Side-chain swaps in a minibinder against an MmcQ/YjbR family protein

Target, an MmcQ/YjbR family DNA-binding protein from Alphaproteobacteria: MKQETNEHIRALALSFDGVSEVDHWGRPAFRTKKRMFAVMRPDGLWLYLPDERKEFLFEADPKAFVKYLWGKHPELLVQPERVSKKELAALLQEAYDAARPSLKTGPAPRTSVAKRQG

Starting binder, 67 residues: GEEEEEEDEDESPVEIEARMYQRAKREVLRLLRANGLTNVSDAAILALTFEVLKEEYGEAVVAAMAQ

Predicted complex (target, then binder):
Amino acid sequence: MKQETNEHIRALALSFDGVSEVDHWGRPAFRTKKRMFAVMRPDGLWLYLPDERKEFLFEADPKAFVKYLWGKHPELLVQPERVSKKELAALLQEAYDAARPSLKTGPAPRTSVAKRQG
Amino acid sequence: GEEEEEEDEDESPVEIEARMYQRAKREVLRLLRANGLTNVSDAAILALTFEVLKEEYGEAVVAAMAQ
Repeated sequence: MKQETNEHIRALALSFDGVSEVDHWGRPAFRTKKRMFAVMRPDGLWLYLPDERKEFLFEADPKAFVKYLWGKHPELLVQPERVSKKELAALLQEAYDAARPSLKTGPAPRTSVAKRQG
Repeated sequence: GEEEEEEDEDESPVEIEARMYQRAKREVLRLLRANGLTNVSDAAILALTFEVLKEEYGEAVVAAMAQ
């Protein structure tokens, strides 16, 4: 990946609220309090995305959205040179949104108050 | 009885690998500091970290994770 592209991805990831950069096996990676959502690998940008979203991307452009088999479940490696900067930013935002902690709202309304009588 | 936040109980392979790696890296950094070695390159720290991981988990496991 180009150096400029790597710096762009890093700057974007760090612009999101609550994101920290970590060293993951010698590669830059980005996480929220809840989980890691991006790893800048030599073979592509790993992104944490929902399964349905990954399946769509694999089908839409298999050269830009490469499958990486990690056990039973395919993981997504985005090829940054095969997507526009705008598309790359949108995907990174999606990964961040999928990795954010849930909002604290107290008891879930549909869970029923009865389960909380203690 | 307030819920703090939704917990993701399914620990992903990435999170497992992150915990393994960071523990080994902290050990390397601790050993370097204890021996007064303060001018060690990032590449050397990485290589030492991989040696610690190999000692704990075996070369095959580390090679699979380090791809």

The site spans strands and loops of the target. Its loop residue Trp25 meets all three binder helices, while the binder's first helix also reaches target Trp70, Met36, Trp46 and the charged Asp23, Arg31 and Arg35. Every structure and binding effect described here is computed, and none is measured. Each mutant is built on the incumbent, the best design so far, and compared with it.

1. Asp10 to Glu, Leu46 to Ser, Leu53 to Met and Glu55 to Ala. Basically, these swaps push predicted binding far downward. The mutant has no reliable pose. In the incumbent, binder Asp10 and Glu55 make no lasting target contact, whereas Leu46 and Leu53 of helix 2 rest on target Gly26 and Trp25. Disturbing that nonpolar cover is a plausible cause, though no swap is tested alone.

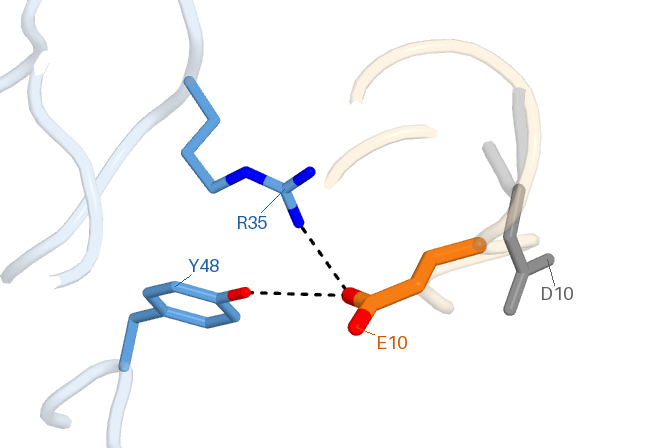
Asp10 to Glu near target Arg35 and Tyr48, with the old side chain gray, the new one orange and target residues blue. Each close-up shows one of several predicted models, with close polar atoms joined by dashes; a bond that most other predictions lack is treated as absent in the text.

2. Glu3 to Trp and Glu15 to Ile. Looking at this pair, the predicted binding verdict is unfavorable. Binder loop position 3 stays off the target. In helix 1, Glu15 forms a salt bridge with target Arg31, lies against Arg35 and hydrogen-bonds to the Met36 backbone. Ile15 instead leans on target Met36 and Tyr48, and the pose shifts, bringing binder residues 12 to 14 toward target His73 and Glu75. An acid probably suits this arginine-rich spot better than a hydrocarbon.

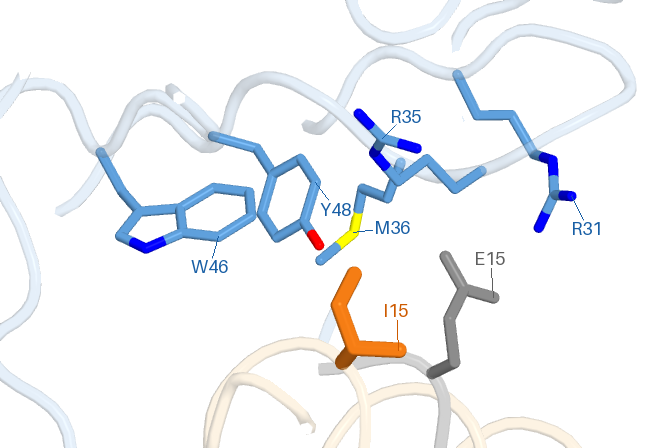
Glu15 to Ile, with target Arg31, Arg35, Met36, Trp46 and Tyr48.

3. Pro13 to Gly. Following this swap, the binder is predicted to bind more weakly. Near the start of helix 1, the proline ring sits against target Trp70, where glycine offers only a backbone hydrogen bond. Binder Ala18 gains contact with target Met36, but Glu15 slips off target Arg35. In this setting, the new contacts apparently fail to repay the lost packing and rigidity.

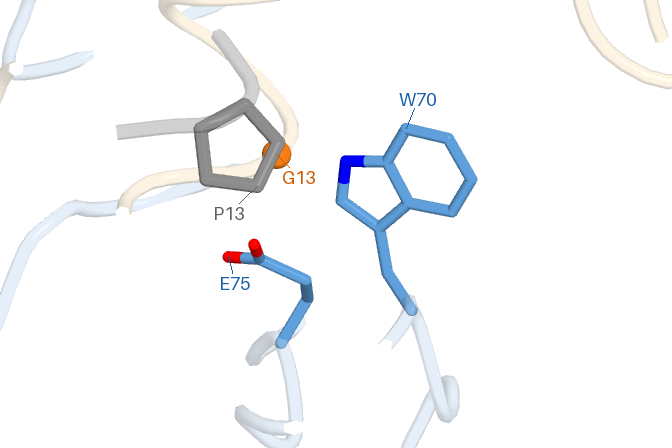
Pro13 to Gly, with target Trp70 and Glu75.

4. Ala64 to Ser. In this mutant, the modelled interaction with the target is essentially preserved. Neither residue makes a stable target contact from this spot in helix 3, so the added hydroxyl has no evident partner. The starting design remains the incumbent.

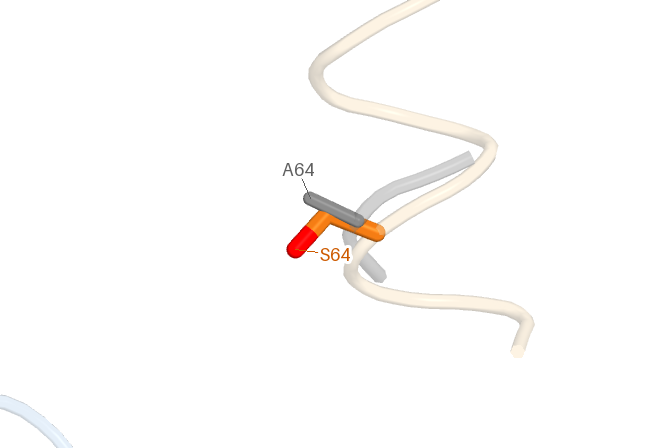
Ala64 to Ser, with no target residue near enough to draw.

5. Glu3 to Tyr, Glu4 to Ser, Val62 to Ala and Ala66 to Gly. Basically, the set pushes predicted binding sharply downward. No dependable pose emerges. The two loop glutamates have no steady target partner in the incumbent. In helix 3, binder Val62 grazes target Trp25, and Ala66 packs against it while bonding through its backbone to target Arg27. Trimming both may uncover the tryptophan and loosen the helix, but the four swaps cannot be separated.

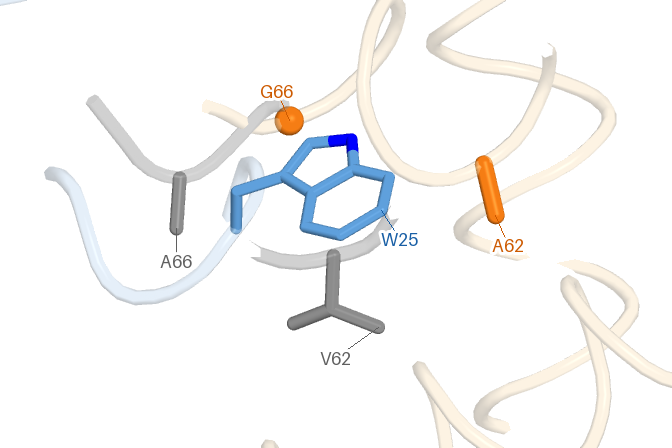
Ala66 to Gly and Val62 to Ala beside target Trp25.

6. Lys25 to Arg. Looking at this swap, the computed binding verdict is unfavorable. Both side chains reach from binder helix 1 to form a salt bridge with target Asp23. Farther along the interface, binder Val14 loses touch with target Met36. The contacts do not clearly explain the drop, but keeping the charge is evidently not enough.

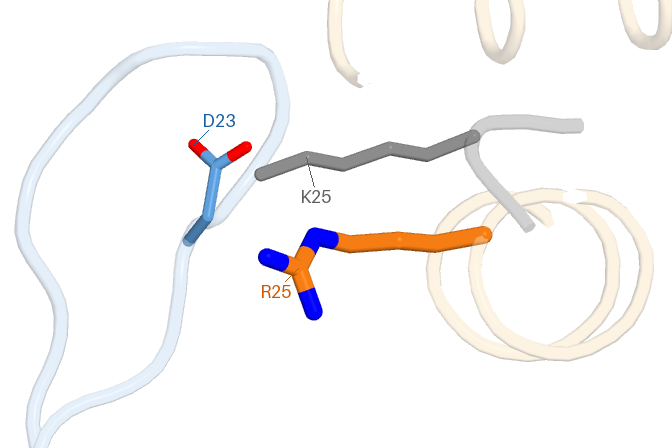
Binder Lys25 to Arg beside target Asp23.

7. Glu4 to Arg, Pro13 to Gly, Glu17 to Gln and Ala64 to Ser. Following these swaps, the binder is predicted to bind more strongly. In helix 1, Gln17 keeps the backbone bond to target Trp25 and the packing on Trp70, but its other hydrogen bond moves from Trp70 to Tyr68. A neutral amide may sit more comfortably than an acid among these rings. Binder Gly13 now bonds through its backbone to target Glu75, Ser64 brushes target Tyr68 and Trp70, and Arg4 stays clear. Alone, Gly13 was unfavorable and Ser64 neutral, so the gain seems to need the other swaps or the combination. All four carry forward in the new incumbent.

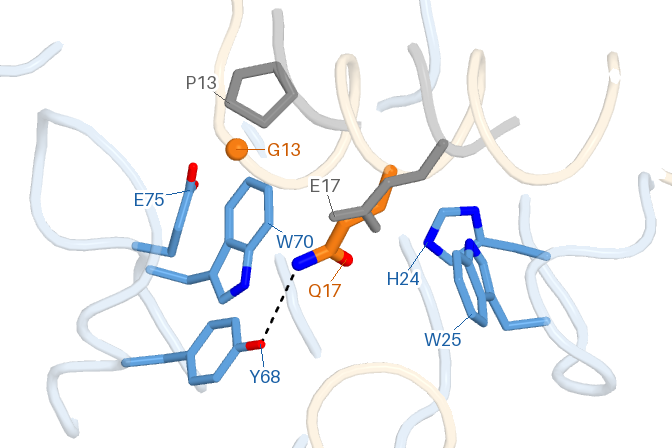
Glu17 to Gln and Pro13 to Gly, with target His24, Trp25, Tyr68, Trp70 and Glu75.

8. Gln17 to Glu and Ala60 to Glu. In this mutant, the predicted interaction is greatly weakened. The binder finds no convincing pose. The first swap restores a charge where the amide bonds to target Tyr68 and lies against Trp70. The second adds an acid at a helix 3 position with no steady target contact. The result fits a preference for Gln17, but the starting design does dock with Glu17, so Glu60 or the surrounding sequence may share the blame.

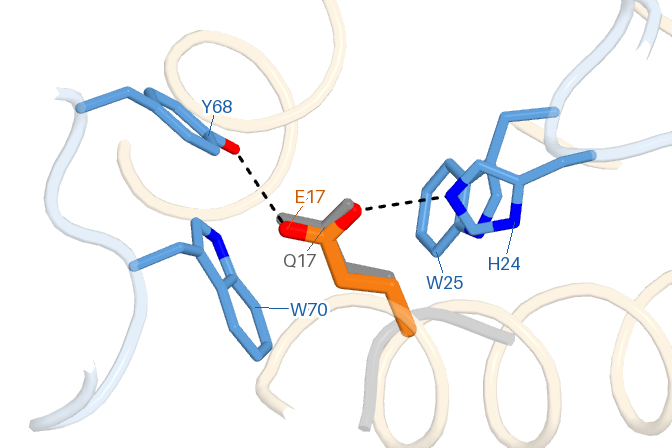
Gln17 to Glu among target His24, Trp25, Tyr68 and Trp70.

9. Met65 to Ile. Basically, this swap pushes predicted binding far upward. Both residues pack from helix 3 against target Trp25 and Trp70, and Ile65 adds a backbone hydrogen bond to target Arg41. Binder Glu15 loses some packing on target Arg35. The shorter, branched side chain probably fits the tryptophans more snugly and positions the backbone for that bond. Ile65 joins the incumbent.

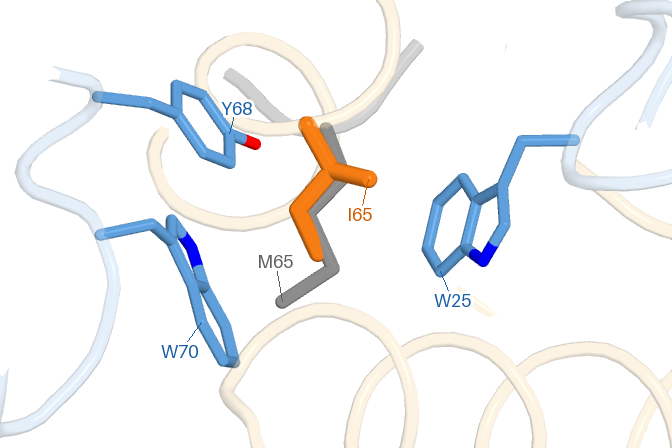
Met65 to Ile, with target Trp25, Tyr68 and Trp70.

10. Val61 to Ile. Looking at this swap, the predicted binding verdict is neutral. Binder Val61, in helix 3, only skims target Trp70, and isoleucine makes no persistent contact. The extra carbon seems to add nothing at this edge of the interface, and Val61 stays.

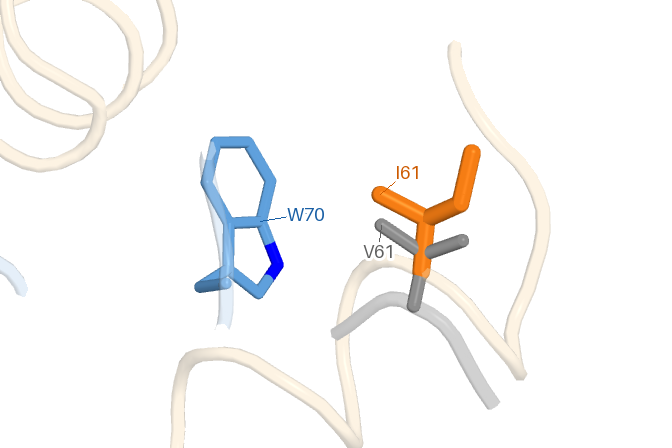
Val61 to Ile near target Trp70.

11. Asp10 to Glu, Ala18 to Gly, Tyr21 to Asp and Ala66 to Met. Following these swaps, the binder is expected to bind far more weakly. Its pose cannot be placed with confidence. Binder Asp10, Ala18 and Ala66 touch the incumbent's target only lightly, but Tyr21 in helix 1 hydrogen-bonds to target Asp23 and lies across Asp23, His24 and Trp25. Aspartate removes that ring and would set one negative charge against another. This is the likeliest cause, although Gly18 could also weaken the helix.

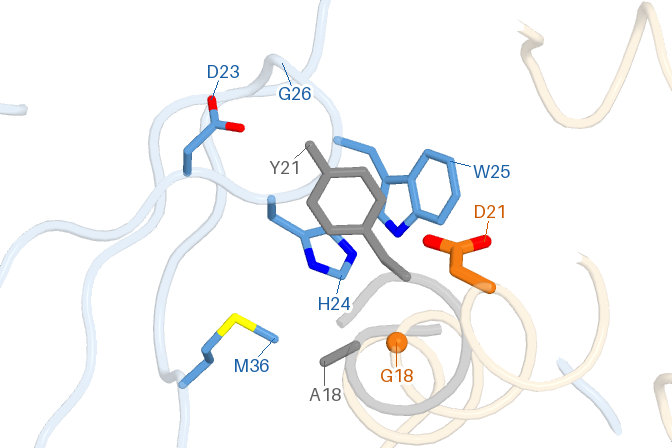
Tyr21 to Asp and Ala18 to Gly, with target Asp23, His24, Trp25, Gly26 and Met36.

12. Ile16 to Tyr, Met20 to Tyr, Leu46 to Thr and Ile65 to Val. In this mutant, the modelled interaction is severely weakened. Binder Ile16 packs against target Trp70, and Met20 against Trp25 and Trp70, but the tyrosines that replace them in helix 1 hardly reach those rings. Binder Thr46 gives up leucine's contact with target Gly26 and just grazes Asp23. Val65 keeps the contacts of Ile65, which suggests that the trouble lies mainly in the other three swaps.

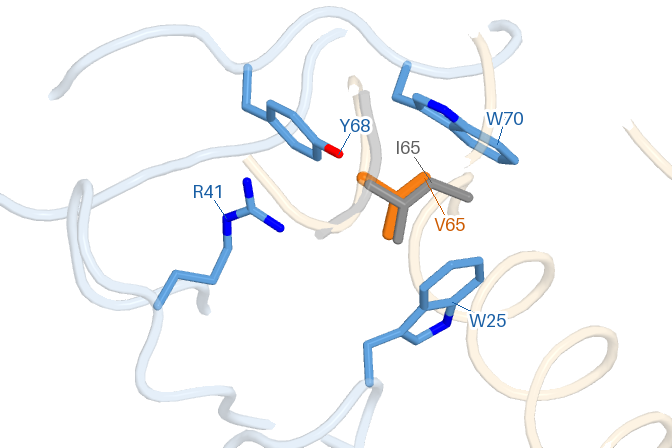
Ile65 to Val, with target Trp25, Arg41, Tyr68 and Trp70.

13. Tyr21 to Arg. Basically, this swap pushes computed binding steeply downward. Arginine forms a salt bridge with target Asp23 and still touches Trp25, but loses tyrosine's packing on Asp23 and His24. Binder Lys25 and Gln22 both let go of target Asp23, and Glu15 trades its salt bridge with target Arg35 for a bond to the Met36 backbone. The new charge appears to displace an existing network, while the tyrosine ring fits alongside it.

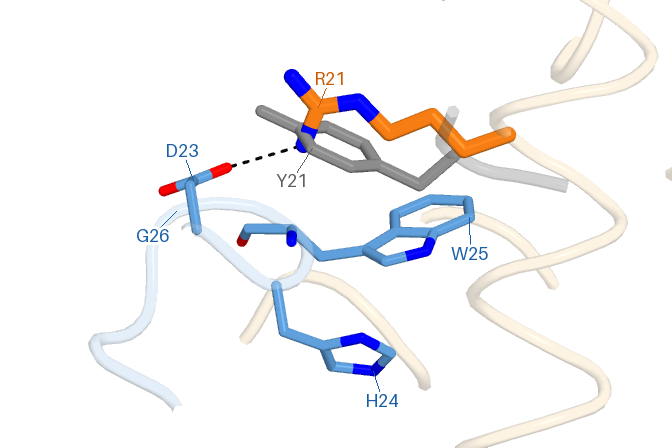
Tyr21 to Arg, with target Asp23, His24, Trp25 and Gly26.

14. Leu53 to Phe. Looking at this swap, the predicted binding verdict is strongly unfavorable. Both residues contact target Trp25 from helix 2. With phenylalanine, binder Leu46 and Thr49 also meet that tryptophan, while Gln17 and Met20 stop packing against it and Gln22 loses its bond to the target Asp23 backbone. The larger ring seems to reshape the pocket around Trp25 at the expense of helix 1.

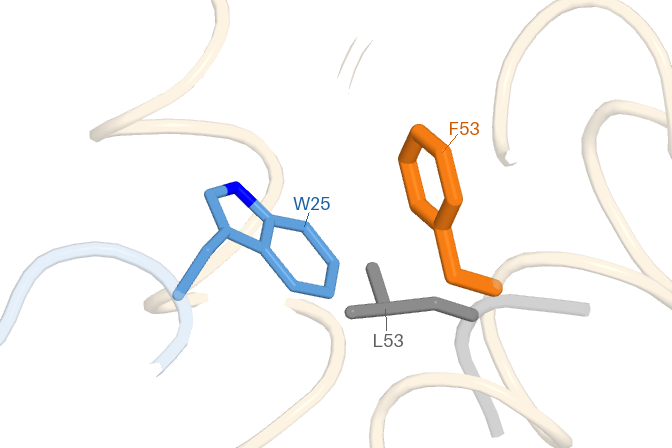
Leu53 to Phe beside target Trp25.

15. Gly1 to Gln, Ser12 to Ile, Gln17 to Met and Val62 to Trp. Following these swaps, the binder is predicted to bind much more weakly. No trustworthy pose results. In the incumbent, Gln17 hydrogen-bonds to target His24 and Tyr68, which methionine's side chain cannot readily do. Binder Ser12 lightly touches target Trp46 and Glu75, Val62 skims Trp25, and Gly1 is free. Lost bonds and crowding by the larger residues are both plausible causes.

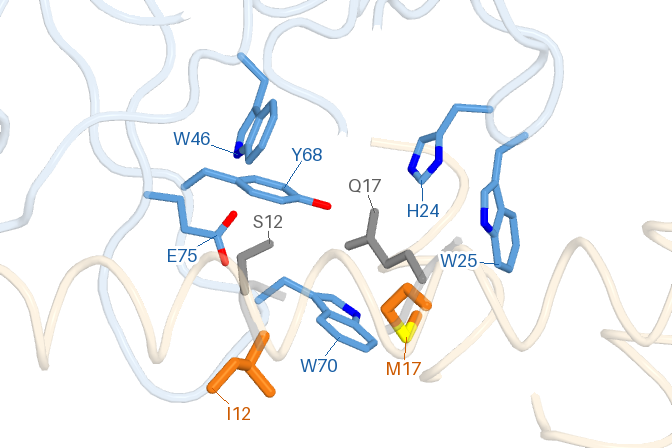
Gln17 to Met and Ser12 to Ile, laid onto the incumbent's pose, with target His24, Trp25, Trp46, Tyr68, Trp70 and Glu75.

16. Glu9 to Arg. In this mutant, the predicted interaction is about unchanged. Binder Glu9 forms a salt bridge with target Arg35, whereas Arg9 merely brushes target His73. A bridge from this loop is presumably exposed and worth little, since even reversing the charge is tolerated. Glu9 stays.

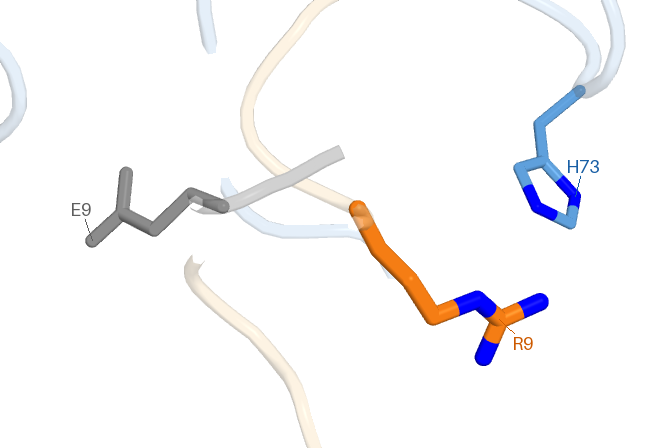
Glu9 to Arg near target His73, with the old binder laid onto the new pose.

17. Phe50 to Ile and Ala66 to Leu. Basically, the pair pushes predicted binding upward. In helix 2, Ile50 maintains phenylalanine's contact with target Trp25. In helix 3, the incumbent's Ala66 only just reaches target Arg27, while Leu66 packs against Trp25 and bonds through its backbone to Arg27. Less bulk on one side of the tryptophan and more on the other may improve the fit, though neither swap is isolated. Both are kept.

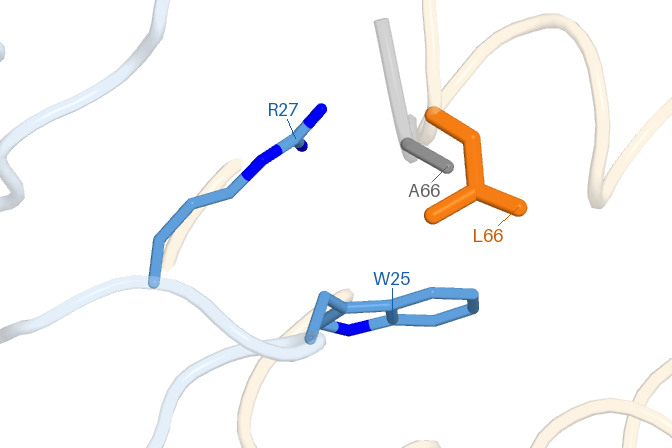
Ala66 to Leu, with target Trp25 and Arg27.

Mutant 17 is the best design overall, with a confidently modelled interface and far better predicted binding than the start. It carries Arg4, Gly13, Gln17, Ile50, Ser64, Ile65 and Leu66.

Final binder: GEEREEEDEDESGVEIQARMYQRAKREVLRLLRANGLTNVSDAAILALTIEVLKEEYGEAVVASILQ

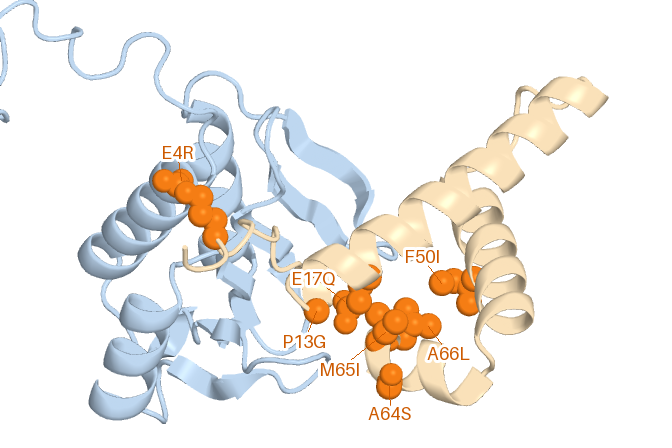
The whole final complex, with the target pale blue, the binder pale orange and side chains that differ from the start as orange spheres.

The predictions favor a binder that encloses target Trp25 with well-fitted aliphatic side chains: Met20, Ile50, Leu53, Ile65 and Leu66, with Leu46 covering the neighboring target Gly26. Binder Ile16 and Ile65 cover target Trp70, and the backbone at the end of helix 3 bonds to target Arg27 and Arg41. The branched residue at binder position 65 gives the clearest single gain.

Along helix 1, the predictions favor a neutral amide at 17 to bond with target His24 and Tyr68, and tyrosine at 21 and lysine at 25 facing target Asp23. An acid at 15 suits the target's arginines, while Val14 rests on target Trp46, Tyr68 and Glu75. Glycine at 13 is favored only in company with other swaps.

The single swaps predicted to hurt most are phenylalanine at binder position 53 and arginine at 21, and arginine at 25 is also best avoided. Combined swaps warn, less decisively, against tyrosines at 16 and 20, small polar residues at 46, aspartate at 21 and removing the amide at 17. The individual swaps tried at peripheral positions 9, 61 and 64 make little predicted difference.